Q: What are the target and the starting design?

A: The target is a phycobilisome protein from Cyanobacteriota: MLSRARKLGIEAEGRYAAESELVFWEEYAASFALRREAYRHLRAAEKQIVEQTQAKLAALYPKFFQQGNQDLSTKWKTDTLRVLRHCATAVLTADSDRFRENFLVWFQTLMQAFAMQEQCNRTYELLQTEVKRLLPPAEATLVCEALELSRQILGETAQR

The starting design is a 72-residue minibinder: NEYLKNFLASFVEDFKEIIKSIDDIDEELKEELKEYVKEMIEEFAKIFKKYFGLSEEEVEELIEWGYELLDE

A model of the two together, with the target as the first chain:
């Protein structure tokens, strides 16, 4: 929302600015009740979503949470809850550019440093499946848009 | 005018409740959301000025009103 509003202000030189800016705000205001409920339902279900995703990952990929002698399941849960909470705020704010710039790009650097891109692809793909099962369709659509952006950024393989 | 002021009030109140519900462990997220709300109030006032022809003084009053709601 905020990033889009600022971009529209830059592009508008008086000819379409007032009408398009107001339409944009009216659209956000009309969607805000849905975004608020999506946020609340996602936060209420976050533990269930993460635990069910963890169980499915362990069943599908028996070594998913193993790195040498270390069990990564607790760190994965903490990191996944953090991303999910940022997804929830991105749904509420309707600002994917701010979500990308303030969180995902930074977290991508950490995932690349630990070579976790494949795990991120599997994680954020399965999280979308769980969200679709647990949330009403319109809310799940909004949340899955944020989760898909997370999958694309955090699962991106560095090109050499 | 009154419809959009009522939206701003509802927006600020809902974000206050969300911020209040965040654990202190997530302090960084709390501060990010507080800053987001303040920036949204300012952008809202700028768009209202442009669309409804508000004076600089009216814009400042709207921003102050939004900030006071957030701090209540």

Its first two helices lie against a mostly helical surface. Binder Phe7, Phe11, Phe15, Met40 and Phe44 cover a patch that includes the target's Trp25, Tyr28, Ala29 and Phe32, while several acidic side chains meet target arginines. All structures and binding effects here are computed, not measured. Every edit is to the binder, and the parent is the best design so far.

Q: Tyr36, in the second helix, rests against target Leu2, Thr93 and Arg98. With Tyr36Arg as the only difference, would predicted binding stay the same?

A: No, it would fall sharply, and the variant has no reliable placement on the target. Trading a ring for a positive charge beside target Arg98 probably costs packing and adds repulsion.

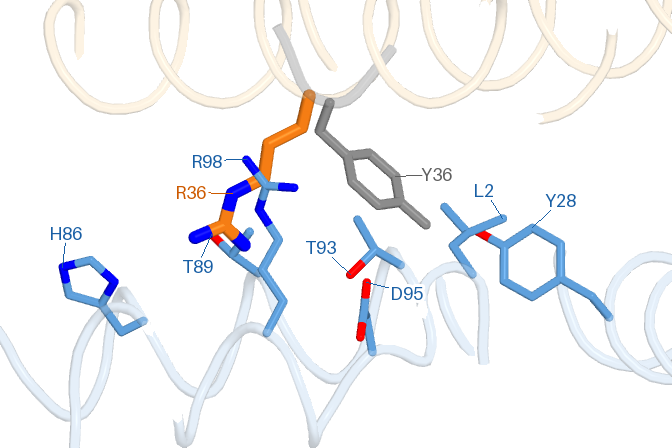
Tyr36Arg near target Leu2, Thr93 and Arg98, with the old side chain gray, the new one orange and target residues blue. In every panel, a dashed line is a polar contact in that particular model; only those that persist from model to model count as bonds in the text.

Q: Lys50, later in that helix, forms a salt bridge with target Glu21. Is Lys50Glu bad news for predicted binding?

A: Yes, very bad. No convincing complex emerges, plausibly because an attractive pair becomes two acids facing each other.

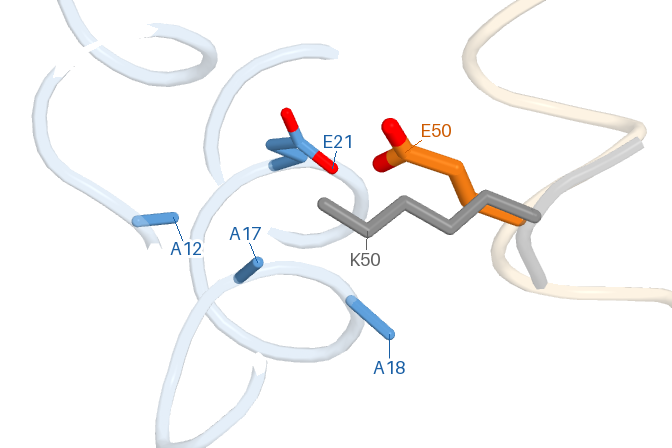
Lys50Glu laid onto the parent's pose, near target Ala18 and Glu21.

Q: Ser21, in the first helix, makes no lasting contact. With Ser21Glu, is the binder expected to hold on any differently?

A: Yes, it is predicted to hold better. The glutamate forms a salt bridge with target Arg40, apparently supplying reach and charge that serine lacks. This variant becomes the parent.

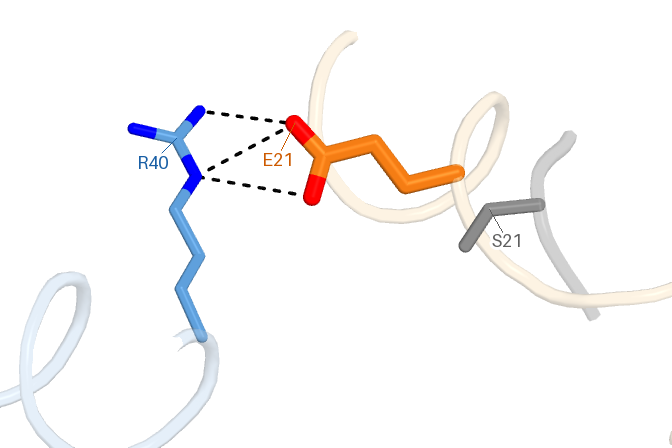
Ser21Glu beside target Arg40.

Q: In this parent, Lys50 touches target Ala18 as well as pairing with target Glu21. Does Lys50Ile hurt modelled binding?

A: Yes, it suffers. Isoleucine settles against target Ala12, Tyr16 and Ala17, but that packing seems not to repay the lost salt bridge.

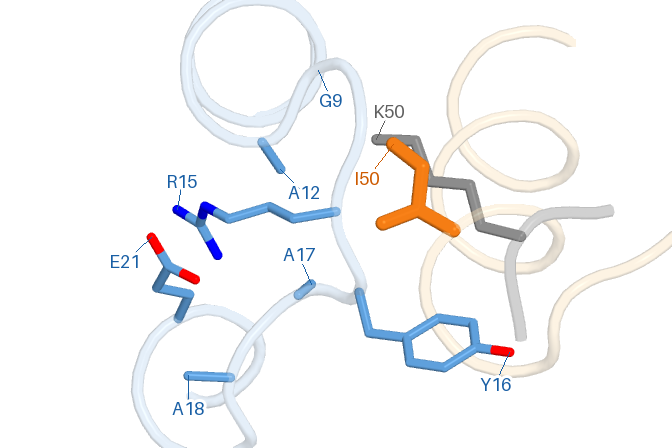
Lys50Ile among target Ala12, Tyr16, Ala17 and Glu21.

Q: Asp14, in the first helix, lies on target Phe32 and pairs with target Arg36. Asp14Gly would impair predicted recognition: true?

A: Not true; it stays about level. Glycine only grazes those residues, while binder Phe15 picks up target Thr93. The salt bridge looks dispensable in this variant, but with no gain, the parent stands.

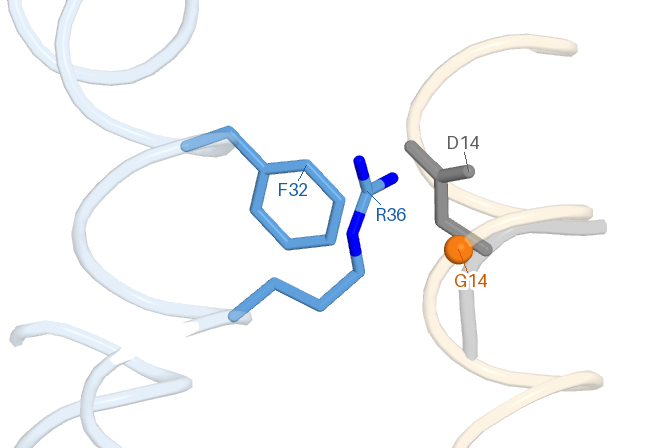
Asp14Gly beside target Phe32 and Arg36.

Q: The binder's new Glu21 pairs with target Arg40. Does Glu21Trp leave the modelled complex more firmly bound?

A: No, less firmly. Tryptophan leans on target Tyr39 and Arg43 instead, suggesting that bulk is a poor substitute for charge here.

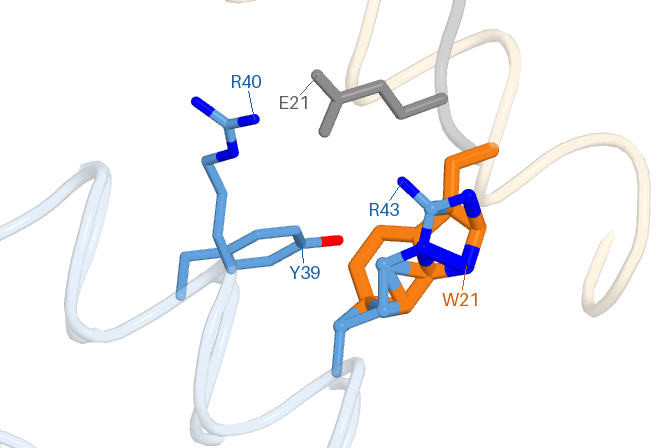
Glu21Trp near target Tyr39, Arg40 and Arg43.

Q: Glu39, within the second helix, touches target Leu2 and bridges target Arg6 and Arg98. Would Glu39Pro leave predicted binding unchanged?

A: No, it would drop steeply, with no dependable binding geometry. Proline removes the charge and tends to break helices; either could be responsible.

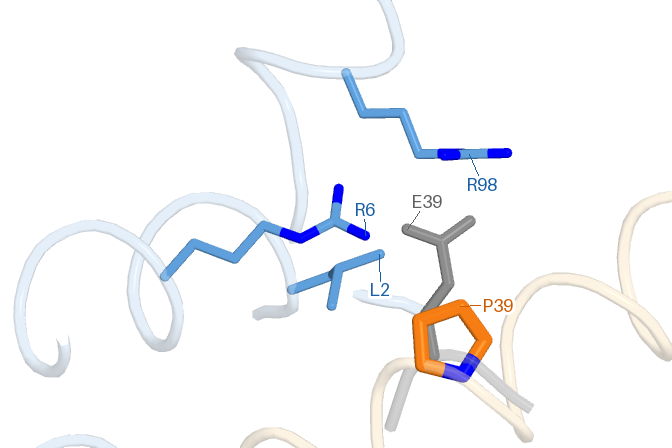
Glu39Pro near target Leu2, Arg6 and Arg98.

Q: Back at binder Glu21, the partner of target Arg40, is Glu21His bad news in the predictions?

A: Yes, binding weakens. Histidine finds no stable partner. Serine, tryptophan and histidine all trail glutamate, which points to the negative charge as what counts.

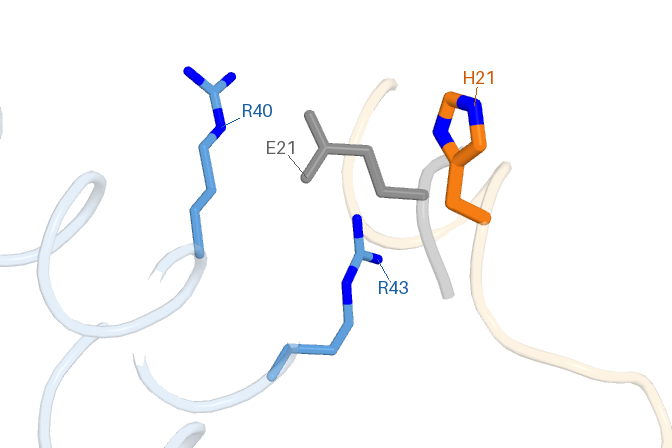
Glu21His near target Arg40 and Arg43.

Q: Glu43, in the second helix, lies against target Leu2 and Arg6, forming a salt bridge with the latter. Does Glu43Gln change the expected hold?

A: Yes, it loosens. Glutamine keeps the contact with Leu2 but loses Arg6. Its shape is almost that of glutamate, so the missing charge is the likely cause.

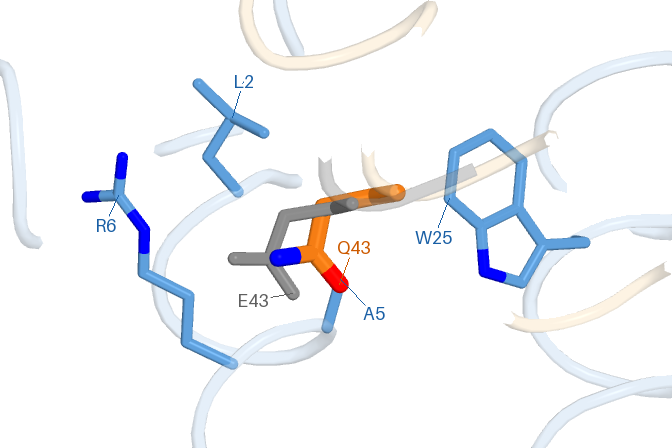
Glu43Gln near target Leu2 and Arg6.

Q: Asp14 still contacts target Phe32 and Arg36. Does Asp14Ala hurt predicted binding?

A: Yes, it does. Alanine keeps Phe32 and loses the salt bridge, and binder Phe11 slips off target Trp25 and Ala29. Glycine gives up that bridge without penalty, so the local contacts don't explain the difference.

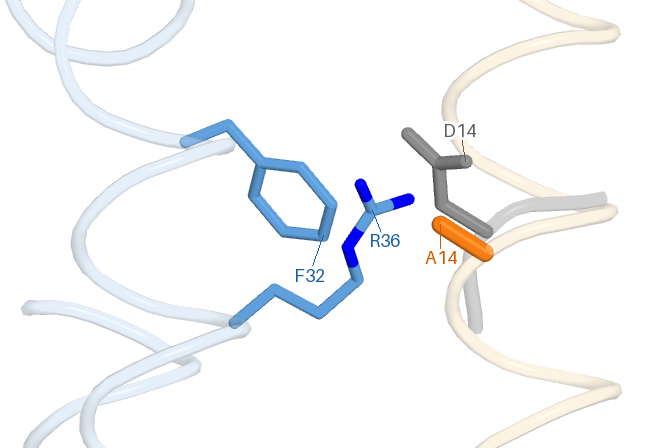
Asp14Ala beside target Phe32 and Arg36.

Q: Lys50 remains next to target Ala18 and Glu21. Lys50Tyr would impair modelled recognition: true?

A: True, and severely; where the variant sits becomes uncertain. Acidic, aliphatic and aromatic replacements all fall short, consistent with a need for positive charge opposite target Glu21.

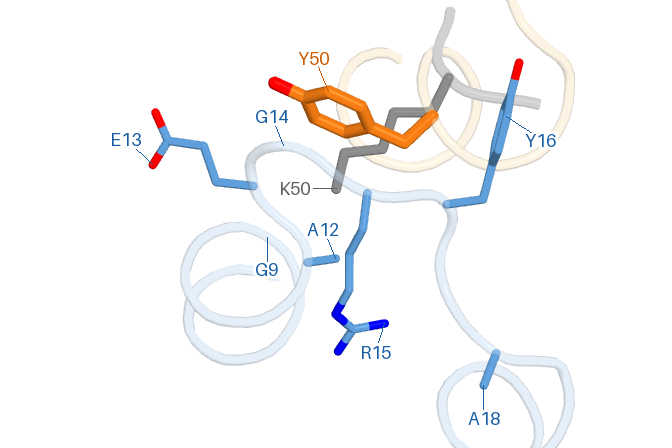
Lys50Tyr near target Gly9, Ala12, Tyr16 and Ala18.

Q: Leu33, in the second helix, sits on target Thr89. Is the target predicted to be held more firmly with Leu33Phe?

A: No, less firmly. The ring also reaches target Leu92 and Thr93, but binder Asp26 and Glu28 lose their salt bridges to target Arg85 and Arg82. The extra bulk may push this end of the binder out of position.

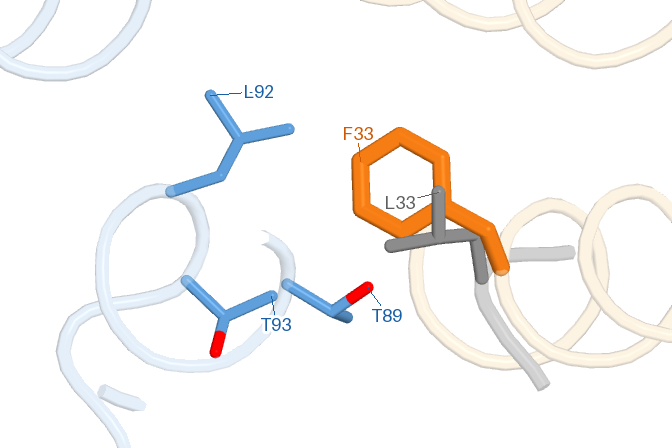
Leu33Phe against target Thr89, Leu92 and Thr93.

Q: Phe11, in the first helix, nestles against target Trp25, Tyr28 and Ala29. With Phe11Leu alone, would computed binding stay the same?

A: No, it would rise greatly. Leucine touches the same residues, while binder Tyr3 gains a hydrogen bond to target Glu26, binder Phe15 reaches target Tyr28, and binder Glu17 pairs with target Arg36. A smaller hydrophobic side chain may let the whole helix seat better. This variant is the new parent.

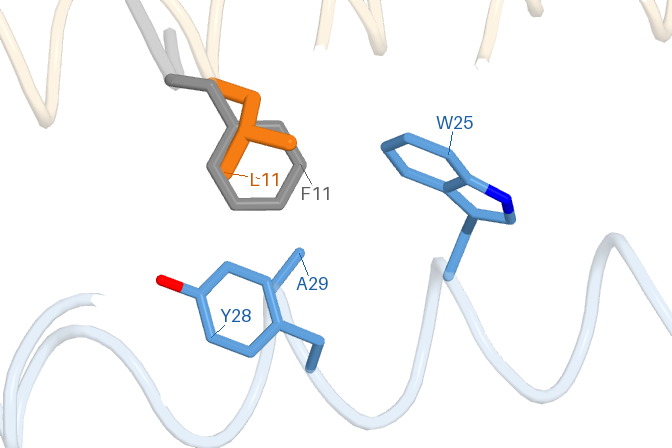
Phe11Leu against target Trp25, Tyr28 and Ala29.

Q: Glu17, on the same helix, now bridges target Arg36 and Arg40. Is Glu17Arg bad news for predicted binding?

A: Yes, it declines. The new arginine lies close to target Arg40, so repulsion probably replaces attraction. Binder Tyr3 and Phe7 also let go of target Glu26.

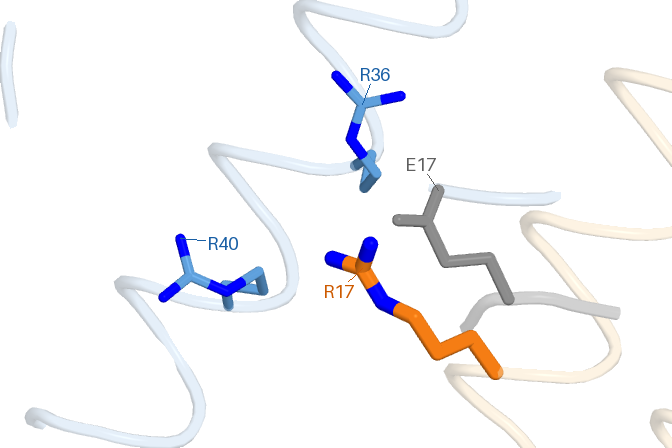
Glu17Arg near target Arg36 and Arg40.

Q: Phe44, in the second helix, covers target Leu22 and Trp25. Does Phe44Asn alter the modelled hold?

A: Yes, it weakens drastically. Asparagine still touches Trp25 but loses Leu22, and a small polar group is presumably poor cover for this hydrophobic patch.

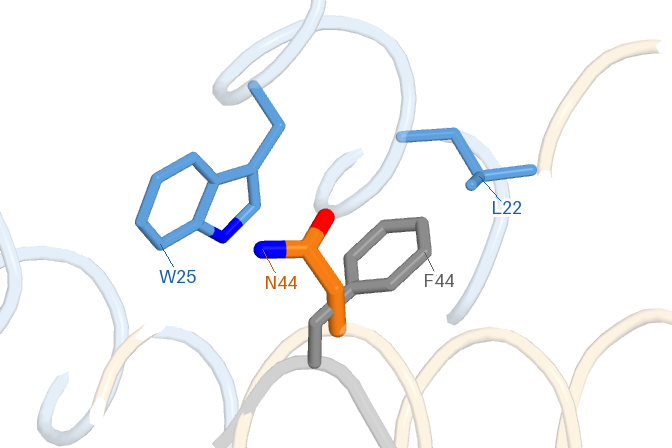
Phe44Asn beside target Leu22 and Trp25.

Q: Tyr36 now lies against target Leu2, Thr93, Asp95 and Arg98, and hydrogen-bonds to the backbone of target Met1, Leu2 and Thr93. Does Tyr36Phe hurt predicted binding?

A: No, binding improves. Phenylalanine gives up those hydrogen bonds and fits against target Met1, Leu2, Thr93 and Arg98, while binder Glu28 engages target Arg82 and His86. Taken with the arginine variant, this suggests that the site values the ring more than the hydroxyl. This becomes the parent.

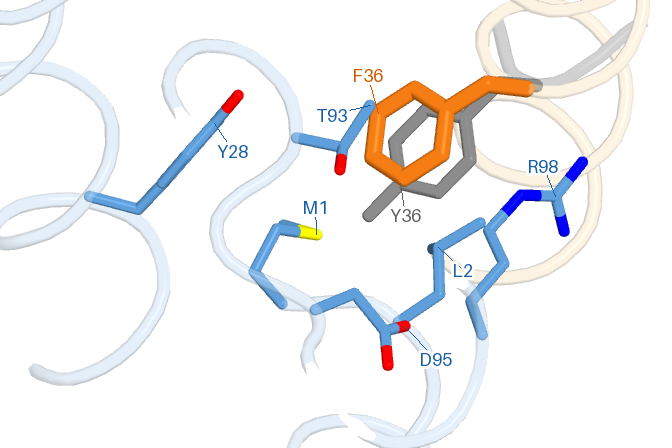
Tyr36Phe among target Met1, Leu2, Thr93 and Arg98.

Q: Leu29, early in the second helix, rests on target Arg85 and His86. Leu29Ile would impair predicted recognition: true?

A: Not true; it holds about steady. Isoleucine meets the same partners, so either shape appears to fit. The parent keeps leucine.

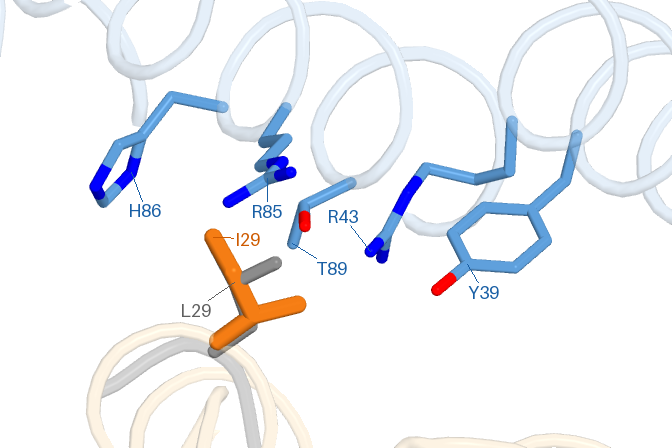
Leu29Ile against target Arg85 and His86.

Q: Glu17 still pairs with target Arg36 and Arg40. Does Glu17Tyr give a firmer predicted complex?

A: No, about equally firm, and it is not carried forward. Tyrosine makes no persistent contact. Losing these salt bridges seems tolerable, so the trouble with arginine is more likely its positive charge.

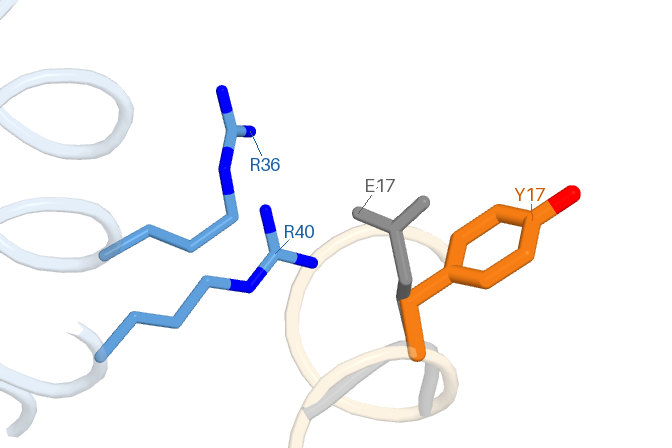
Glu17Tyr near target Arg36 and Arg40.

Q: Glu43 now touches target Leu2, Arg6 and Trp25, keeping its salt bridge to Arg6. Would Glu43Asn leave computed binding as it is?

A: No, it would decrease. Asparagine retains Leu2 and hydrogen-bonds to Trp25 but loses Arg6. As with glutamine, a neutral amide seems unable to replace the acid.

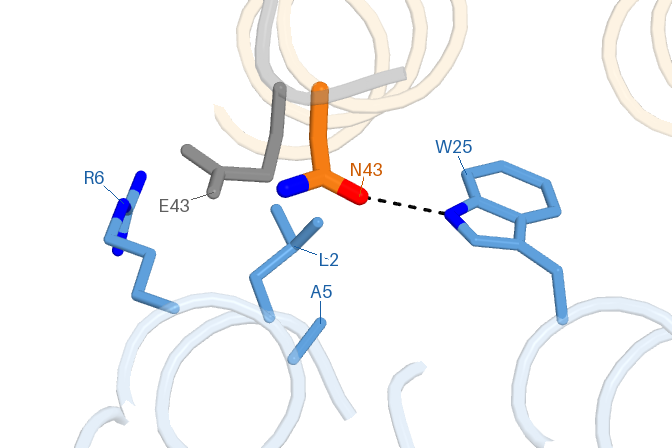
Glu43Asn near target Leu2, Arg6 and Trp25.

Q: Which design is best overall?

A: The one carrying Phe11Leu + Ser21Glu + Tyr36Phe, predicted to bind far better than the start, with a confidently modelled interface: NEYLKNFLASLVEDFKEIIKEIDDIDEELKEELKEFVKEMIEEFAKIFKKYFGLSEEEVEELIEWGYELLDE

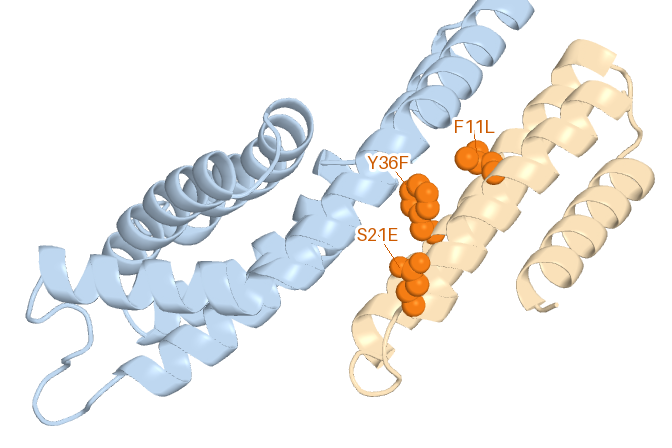
The final complex, target pale blue and binder pale orange, with the side chains changed from the start as orange spheres.

Q: What does this target want from a binder?

A: The predictions favor well-fitted hydrophobic side chains flanked by complementary charges. Around target Trp25, they prefer leucine to phenylalanine at binder position 11 and keep Phe44. Position 36 does best with phenylalanine, position 33 prefers leucine to a ring, and position 29 accepts leucine or isoleucine.

Among the charges, they favor binder Glu21 opposite target Arg40, binder Glu43 opposite target Arg6, and binder Lys50 opposite target Glu21. Binder Glu39 is worth keeping, though only proline is tried there. The acids at 14 and 17 look less essential, tolerating glycine and tyrosine respectively, although alanine at 14 is unfavorable.

The predictions argue against like charges facing each other, proline within the second helix, a small polar residue at 44, and added bulk that buys contacts at the expense of salt bridges.